Researcher: The target is a DUF2158 domain-containing protein from Pseudomonas, and the site lies along its beta strands.

Its sequence is: MRNILKGDVVRLKSGGPLMTVGNLKEQRAILGFAASTFVLCQWFENEHIMEKWFDAAVLQPAGRDAKEKIRL

The starting nanobody, numbered sequentially along the chain, is: DVQLVESGGGLVQAGGSLRVSCAASGRAFLLVAMGWFRQAPGKEREFVAAIRLLVGSTYYADSVKGRFTISRDSAKNTVYLQMNSLKPEDTAVYYCAAKDTFRARGIGKEEYYDYWGQGTQVTVSS

The predicted pose of the binder on its target:
Amino acid sequence: MRNILKGDVVRLKSGGPLMTVGNLKEQRAILGFAASTFVLCQWFENEHIMEKWFDAAVLQPAGRDAKEKIRL
Amino acid sequence: DVQLVESGGGLVQAGGSLRVSCAASGRAFLLVAMGWFRQAPGKEREFVAAIRLLVGSTYYADSVKGRFTISRDSAKNTVYLQMNSLKPEDTAVYYCAAKDTFRARGIGKEEYYDYWGQGTQVTVSS
Repeated sequence: MRNILKGDVVRLKSGGPLMTVGNLKEQRAILGFAASTFVLCQWFENEHIMEKWFDAAVLQPAGRDAKEKIRL
Repeated sequence: DVQLVESGGGLVQAGGSLRVSCAASGRAFLLVAMGWFRQAPGKEREFVAAIRLLVGSTYYADSVKGRFTISRDSAKNTVYLQMNSLKPEDTAVYYCAAKDTFRARGIGKEEYYDYWGQGTQVTVSS
């Protein structure tokens, strides 16, 4: 997974709407679950603001900023 | 996987104050909204207050506005309801509720929330 930063534009790897990253948090490994990064994503559905935490592993870079995240 | 546990209920005289707490556990880190509902005997459960956890925006029923304050402690996955100037009409079981997806429309509606606590009794004597 490439670095995801607050303000980035992402989408689910399966498709769906473009989403803005509003926050990030690390969830440490516990009780048989691996450590992971969770990303608070924000988007609109029919003029309704939506907000949900996603595992970073299901997200891909998108939008204009995605090209800058691919550089070495 | 989220569990909500309310605490802090009790008996208080009219005009008094009480603070109830809701501790979220399990996968509580995924929550984006939390709120309070109450149910008096023989009445339907009604909205009291809600908070959007990231930005701290608050929402109140008209009947409690100016008297009740909802707040959060994100370090502990806990929300609080500070109840001041209590009236006998505030007597009810107070339920904590939570959601892992934010939608501004509907935050005051019971069906918006997926996670619920068992409730804590607040009794205001006259």

Modeller: Every structure and outcome here is computed rather than measured, with each effect judged by comparing predicted interfaces.

Researcher: What about Asp100 to Glu with Ala104 to Ser, in CDR3? Asp100 forms a salt bridge with target Lys52, and Ala104 grazes target Ile49.

Modeller: Predicted affinity rises, and this becomes the working design. Glu100 keeps the bridge, while Ser104 rests against Ile49 and hydrogen-bonds to its backbone, partly through its own main chain. That may fasten the loop to the strand, though either substitution could contribute.

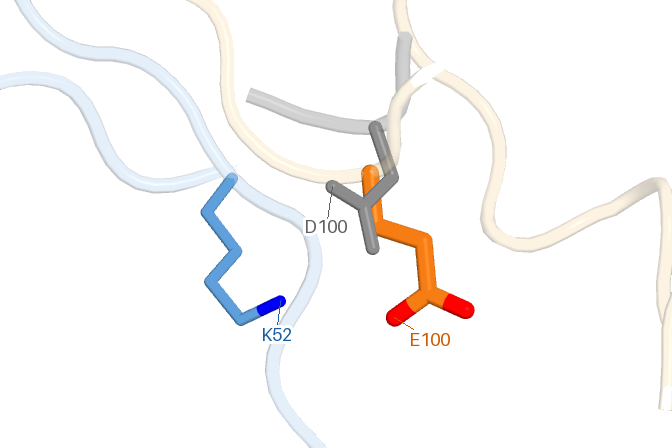
Asp100 to Glu beside target Lys52, with the old side chain gray, the new orange and target residues blue. The close-ups each come from a single predicted structure, whose polar contacts are dashed; a bond that most other predictions lack is treated as absent in the text.

Researcher: And Val32 to Pro in CDR1, with Leu54 to Ser in CDR2? Val32 skims target Leu40, Glu51, Lys52 and Trp53; Leu54 lies against target Asn23.

Modeller: A predicted gain, so both stay. Ser54 hydrogen-bonds to target Glu51 and binder Leu30 reaches target Trp53, although binder Phe29 stops leaning on target Lys25. A small hydroxyl plausibly suits the nearby carboxylate, and proline may steady CDR1.

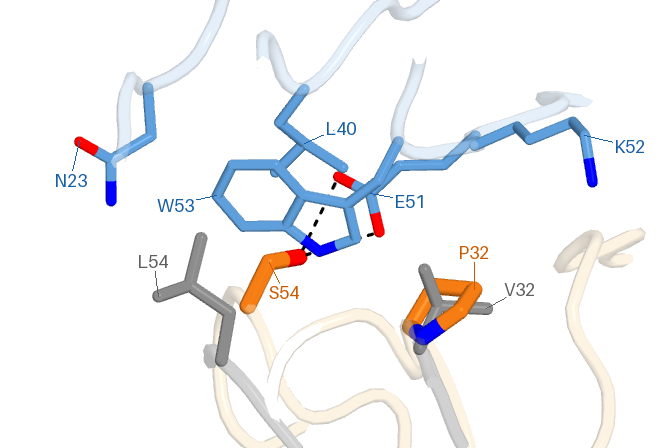
Leu54 to Ser and Val32 to Pro, with target Asn23, Glu51 and Trp53.

Researcher: Phe102 to Arg with Arg103 to Ile, in CDR3? Phe102 covers target Ile49 and Glu51, pairing backbones with the latter; Arg103 rests on target Met50.

Modeller: Predicted affinity falls sharply. No reliable pose emerges, so lost packing along the strand is only a possible cause.

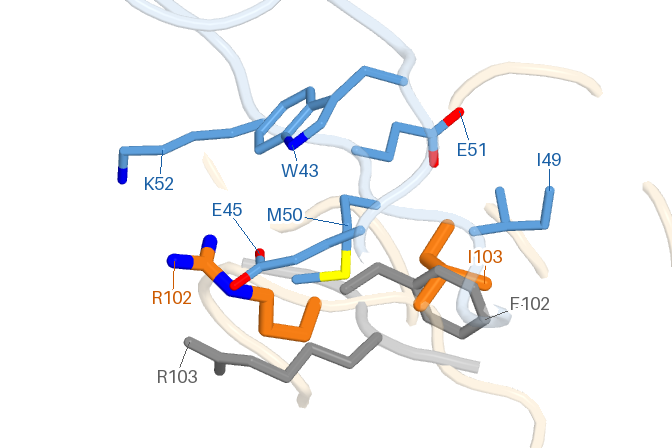
Phe102 to Arg and Arg103 to Ile, with target Ile49, Met50 and Glu51.

Researcher: Val55 to Leu in CDR2, with Ser104 back to Ala? Val55 has no lasting contact; Ser104 bonds to target Ile49.

Modeller: This mutant scores below the working design. Leu55 finds no steady partner and Ala104 only brushes Ile49, so the missing hydrogen bonds are the likelier cause.

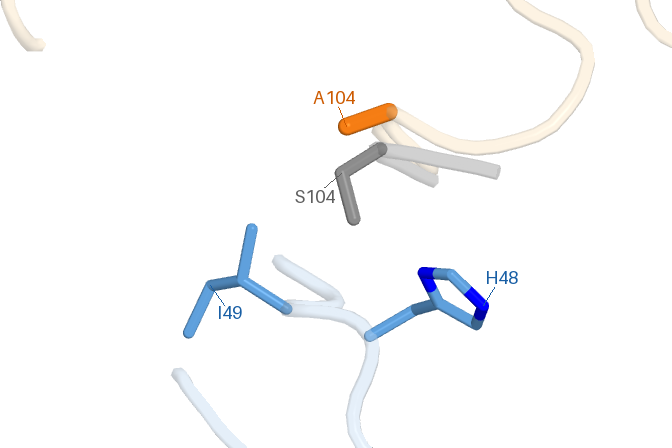
Ser104 to Ala, with target His48 and Ile49.

Researcher: Leu30 to Ser and Pro32 to Asp, in CDR1? Leu30 nestles against target Phe38 and Trp53; Pro32 grazes target Glu51 and Trp53.

Modeller: A large predicted loss, with no dependable pose. Serine may give up hydrophobic contact, and aspartate may repel Glu51.

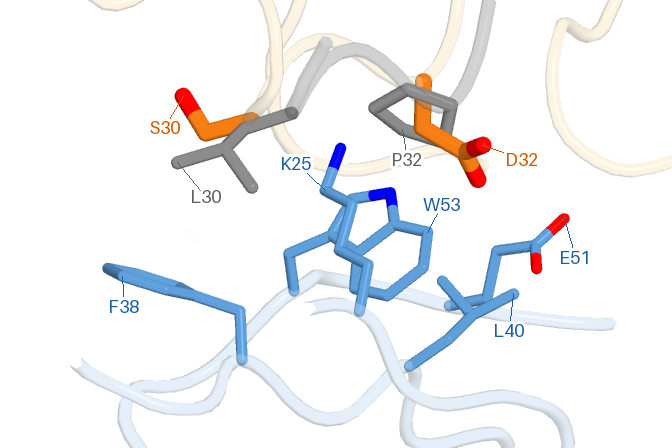
Pro32 to Asp and Leu30 to Ser, with target Phe38, Glu51 and Trp53.

Researcher: Arg52 to Leu in CDR2, with Phe102 to Gly? Both meet target Glu51, Arg52 through a salt bridge.

Modeller: The pair comes out far behind in the prediction. Its placement is uncertain, but losing both the charge and the ring probably leaves Glu51 poorly partnered.

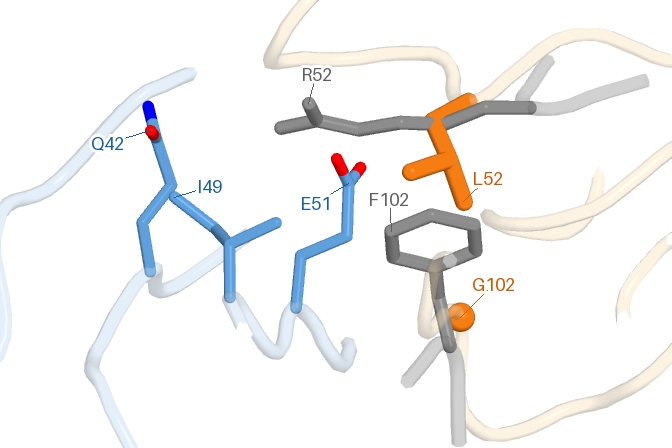
Phe102 to Gly and Arg52 to Leu, with target Gln42, Ile49 and Glu51.

Researcher: Arg27 to Gln and Leu31 to Ile, in CDR1? Arg27 brushes target Gln27 and Phe38, and Leu31 brushes target Trp53.

Modeller: Predicted affinity is essentially unchanged, and neither is kept. The new glutamine has no stable contact and Ile31 still only grazes Trp53, suggesting both are peripheral.

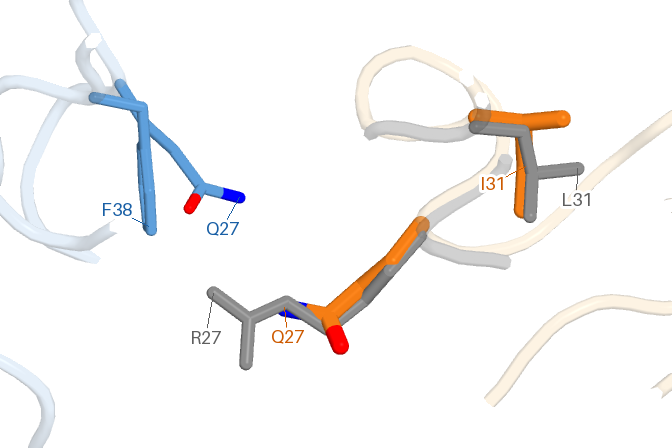
Arg27 to Gln and Leu31 to Ile, with target Gln27 and Phe38.

Researcher: Leu31 to Phe, near target Trp53, with Thr101 to Lys in CDR3? Thr101 lightly touches target Met50, Glu51 and Lys52.

Modeller: Predicted affinity is much lower. Lys101 settles against target Trp43 and Met50 and Phe31 stays marginal, but binder Phe29 loses its backbone hydrogen bond to target Lys25. The ring may displace CDR1, or the added charge may sit badly near Lys52.

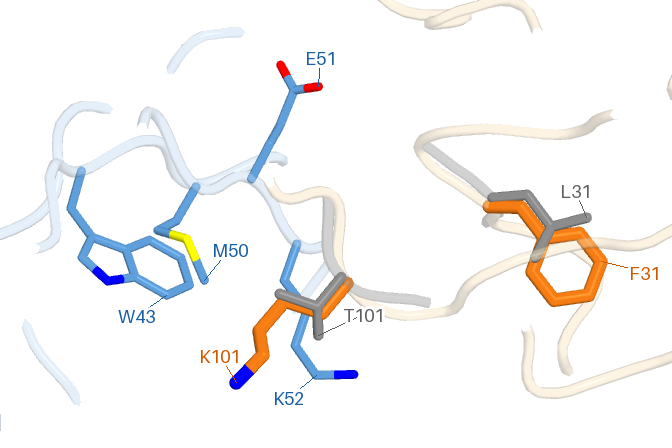
Thr101 to Lys and Leu31 to Phe, with target Trp43, Met50 and Lys52.

Researcher: Leu31 to Met with Arg52 to Tyr? Leu31 skims target Trp53, and Arg52 bridges to target Glu51.

Modeller: It scores far below the working design, without a trustworthy pose. Tyrosine cannot supply the positive charge, a plausible cause, though methionine may contribute.

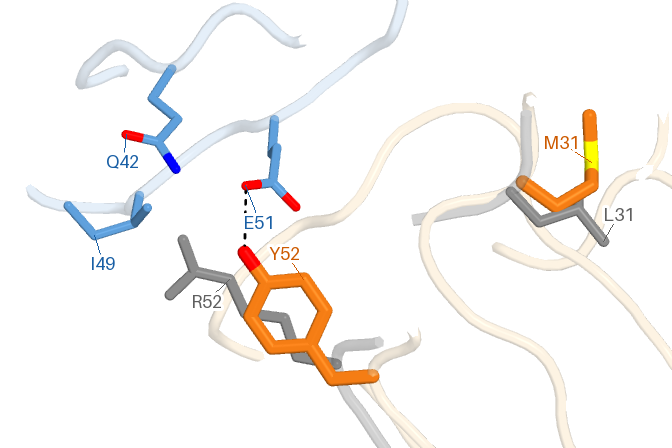
Arg52 to Tyr and Leu31 to Met, with target Gln42, Ile49 and Glu51.

Researcher: Lys99 to Ala and Arg105 to Asn, in CDR3? Lys99 has no persistent contact; Arg105 lies against target His48.

Modeller: Predicted affinity is higher, and both join the working design. Asn105 still meets His48, Ala99 stays unengaged, and binder Phe102 loses its packing with target Ile49. These contacts do not explain the gain.

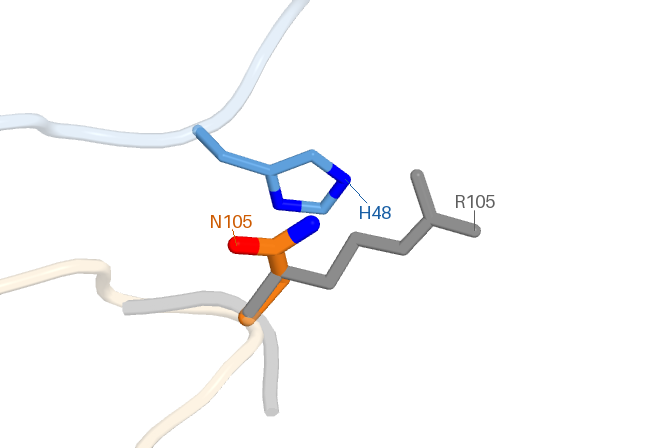
Arg105 to Asn, with target His48.

Researcher: Leu31 to Phe with Ser104 to Leu? Leu31 grazes target Trp53, while Ser104 bonds to target Ile49.

Modeller: Predicted affinity falls steeply. Leu104 keeps the packing and backbone pairing with Ile49 but lacks serine's additional hydrogen bond, while binder Phe102 regains Ile49. Phe31 stays marginal, and binder Phe29 again loses its bond to target Lys25. Either missing bond could matter.

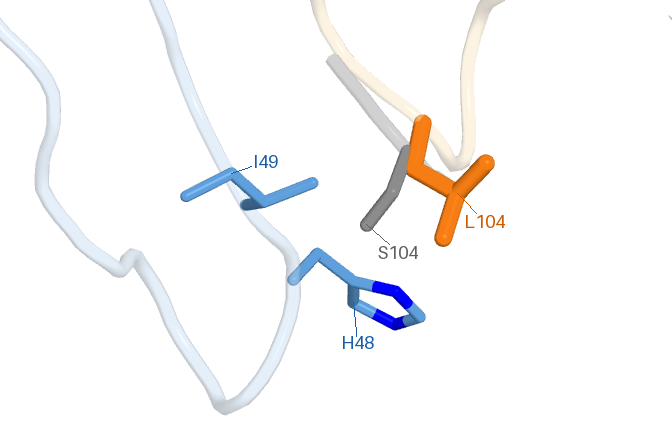
Ser104 to Leu, with target His48 and Ile49.

Researcher: Arg52 to Val and Phe102 to Thr, both at contacts with target Glu51?

Modeller: A heavy predicted loss. Val52 hardly reaches Glu51, and Thr102 retains only the backbone pairing. New contacts from binder Arg27, Phe29 and Asn105 to target Phe33, Gln27 and His48, respectively, apparently cannot replace the bridge and ring.

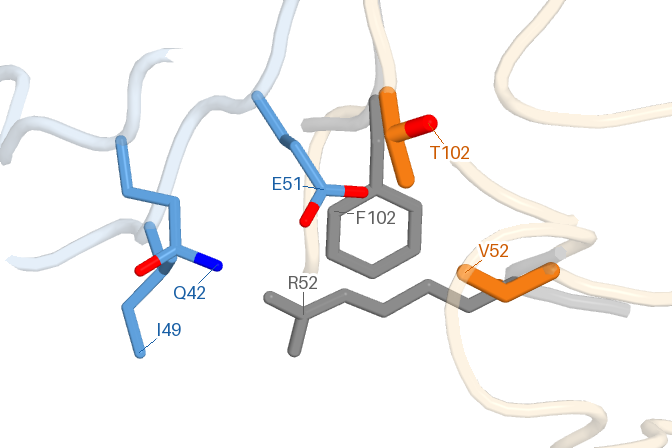
Phe102 to Thr and Arg52 to Val, with target Gln42, Ile49 and Glu51.

Researcher: Leu30 to Ala with Arg52 to Lys? Leu30 spans target Phe38 and Trp53; Arg52 pairs with target Glu51.

Modeller: This mutant comes out behind in the prediction. Lysine preserves the bridge and binder Phe29 picks up target Gln27, but Ala30 reaches only Trp53. Losing Phe38 is a likely cost, though lysine may also fit less well.

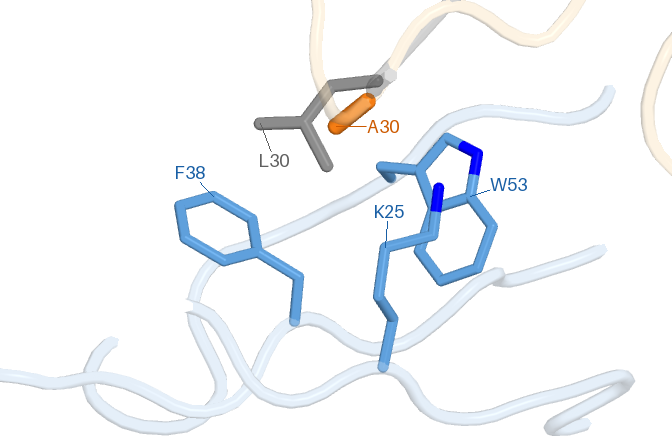
Leu30 to Ala, with target Lys25, Phe38 and Trp53.

Researcher: Leu30 to Asn, against those same rings, with Ser54 to Arg? Ser54 hydrogen-bonds to target Glu51.

Modeller: Predicted affinity is far lower. Asn30 touches both rings, Arg54 bridges to Glu51 and meets target Leu40, and binder Phe102 regains target Ile49, so the contacts alone give no explanation. Burying a polar amide or crowding arginines together may be costly.

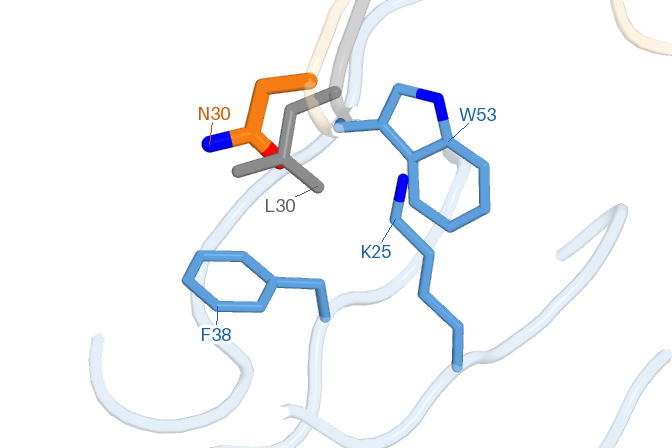
Leu30 to Asn, with target Lys25, Phe38 and Trp53.

Researcher: Leu31 to Phe, beside target Trp53, with Ser104 to Asn, where serine holds target Ile49?

Modeller: It scores below the working design. Asn104 keeps the Ile49 contacts and adds packing and a hydrogen bond with target His48; binder Phe102 also meets Ile49. Phe31 remains marginal, but binder Phe29 loses target Lys25 and Phe38. Every Phe31 mutant lacks that Lys25 bond, suggesting the ring disturbs CDR1.

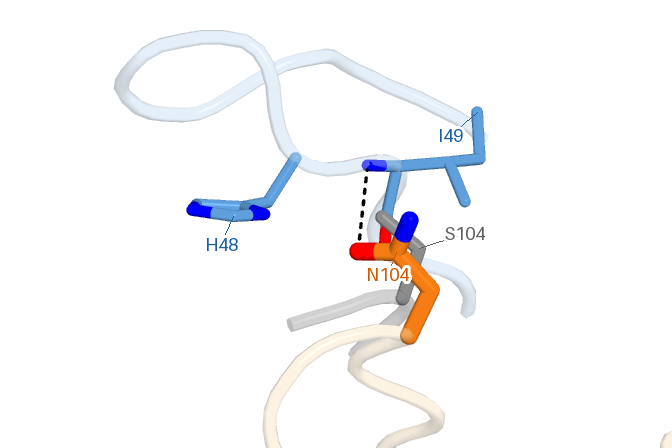
Ser104 to Asn, with target His48 and Ile49.

Researcher: Leu30 to Gly with Asn105 back to Arg? Leu30 sits on target Phe38 and Trp53, Asn105 on target His48.

Modeller: A large predicted loss. Arg105 keeps His48, but Gly30 merely grazes Trp53. Binder Ala28 meets target Gln27, and binder Phe29 trades its hydrogen bond for packing with target Lys25 and Trp53. CDR1 probably rearranges without leucine, though arginine may share the cost.

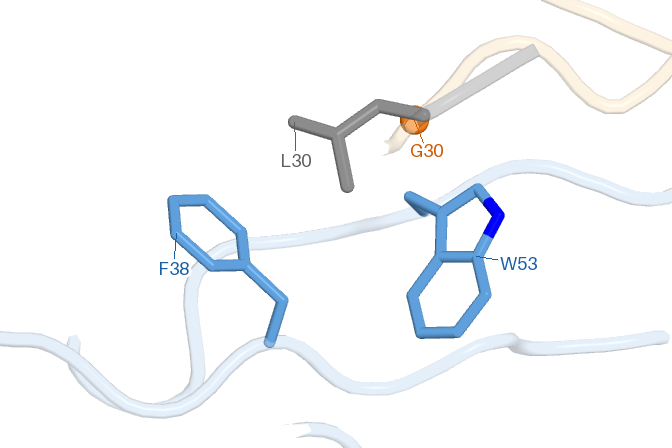
Leu30 to Gly, with target Phe38 and Trp53.

Researcher: Which design is best overall?

Modeller: The working design, carrying Val32 to Pro, Leu54 to Ser, Lys99 to Ala, Asp100 to Glu, Ala104 to Ser and Arg105 to Asn. Its predicted affinity is far higher than the starting nanobody's, and its interface is modelled with confidence.

Its sequence is: DVQLVESGGGLVQAGGSLRVSCAASGRAFLLPAMGWFRQAPGKEREFVAAIRLSVGSTYYADSVKGRFTISRDSAKNTVYLQMNSLKPEDTAVYYCAAAETFRSNGIGKEEYYDYWGQGTQVTVSS

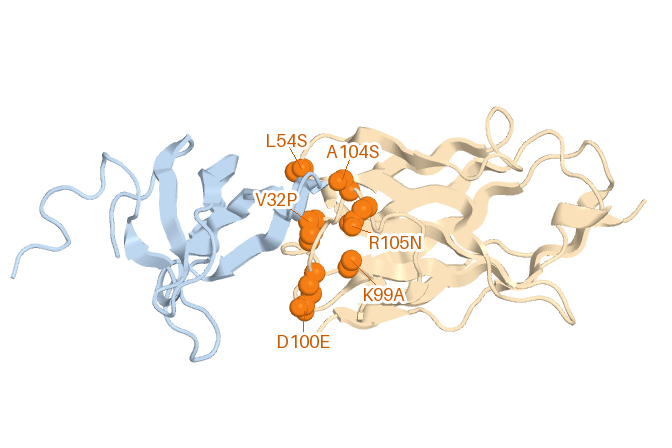
The whole final complex, target pale blue and binder pale orange, with side chains that differ from the start as orange spheres.

Researcher: What does this target want from a binder?

Modeller: The predictions favor a CDR3 that pairs backbones with target Ile49 and Glu51, with an aromatic ring at binder position 102 and a small hydrogen-bond donor at 104. Alongside, binder Glu100, Arg103 and Asn105 meet target Lys52, Met50 and His48, respectively. In CDR2, they favor a positive charge at 52 and a small polar residue at 54, both facing target Glu51. In CDR1, they favor a leucine-sized hydrophobe at 30 against target Phe38 and Trp53, with Phe29's backbone bond to target Lys25 intact.

Because the substitutions come in pairs, these individual preferences are inferences. On that basis, avoid small or polar residues at binder position 30, phenylalanine at 31, an uncharged residue at 52, removal of the ring at 102 and nonpolar side chains at 104.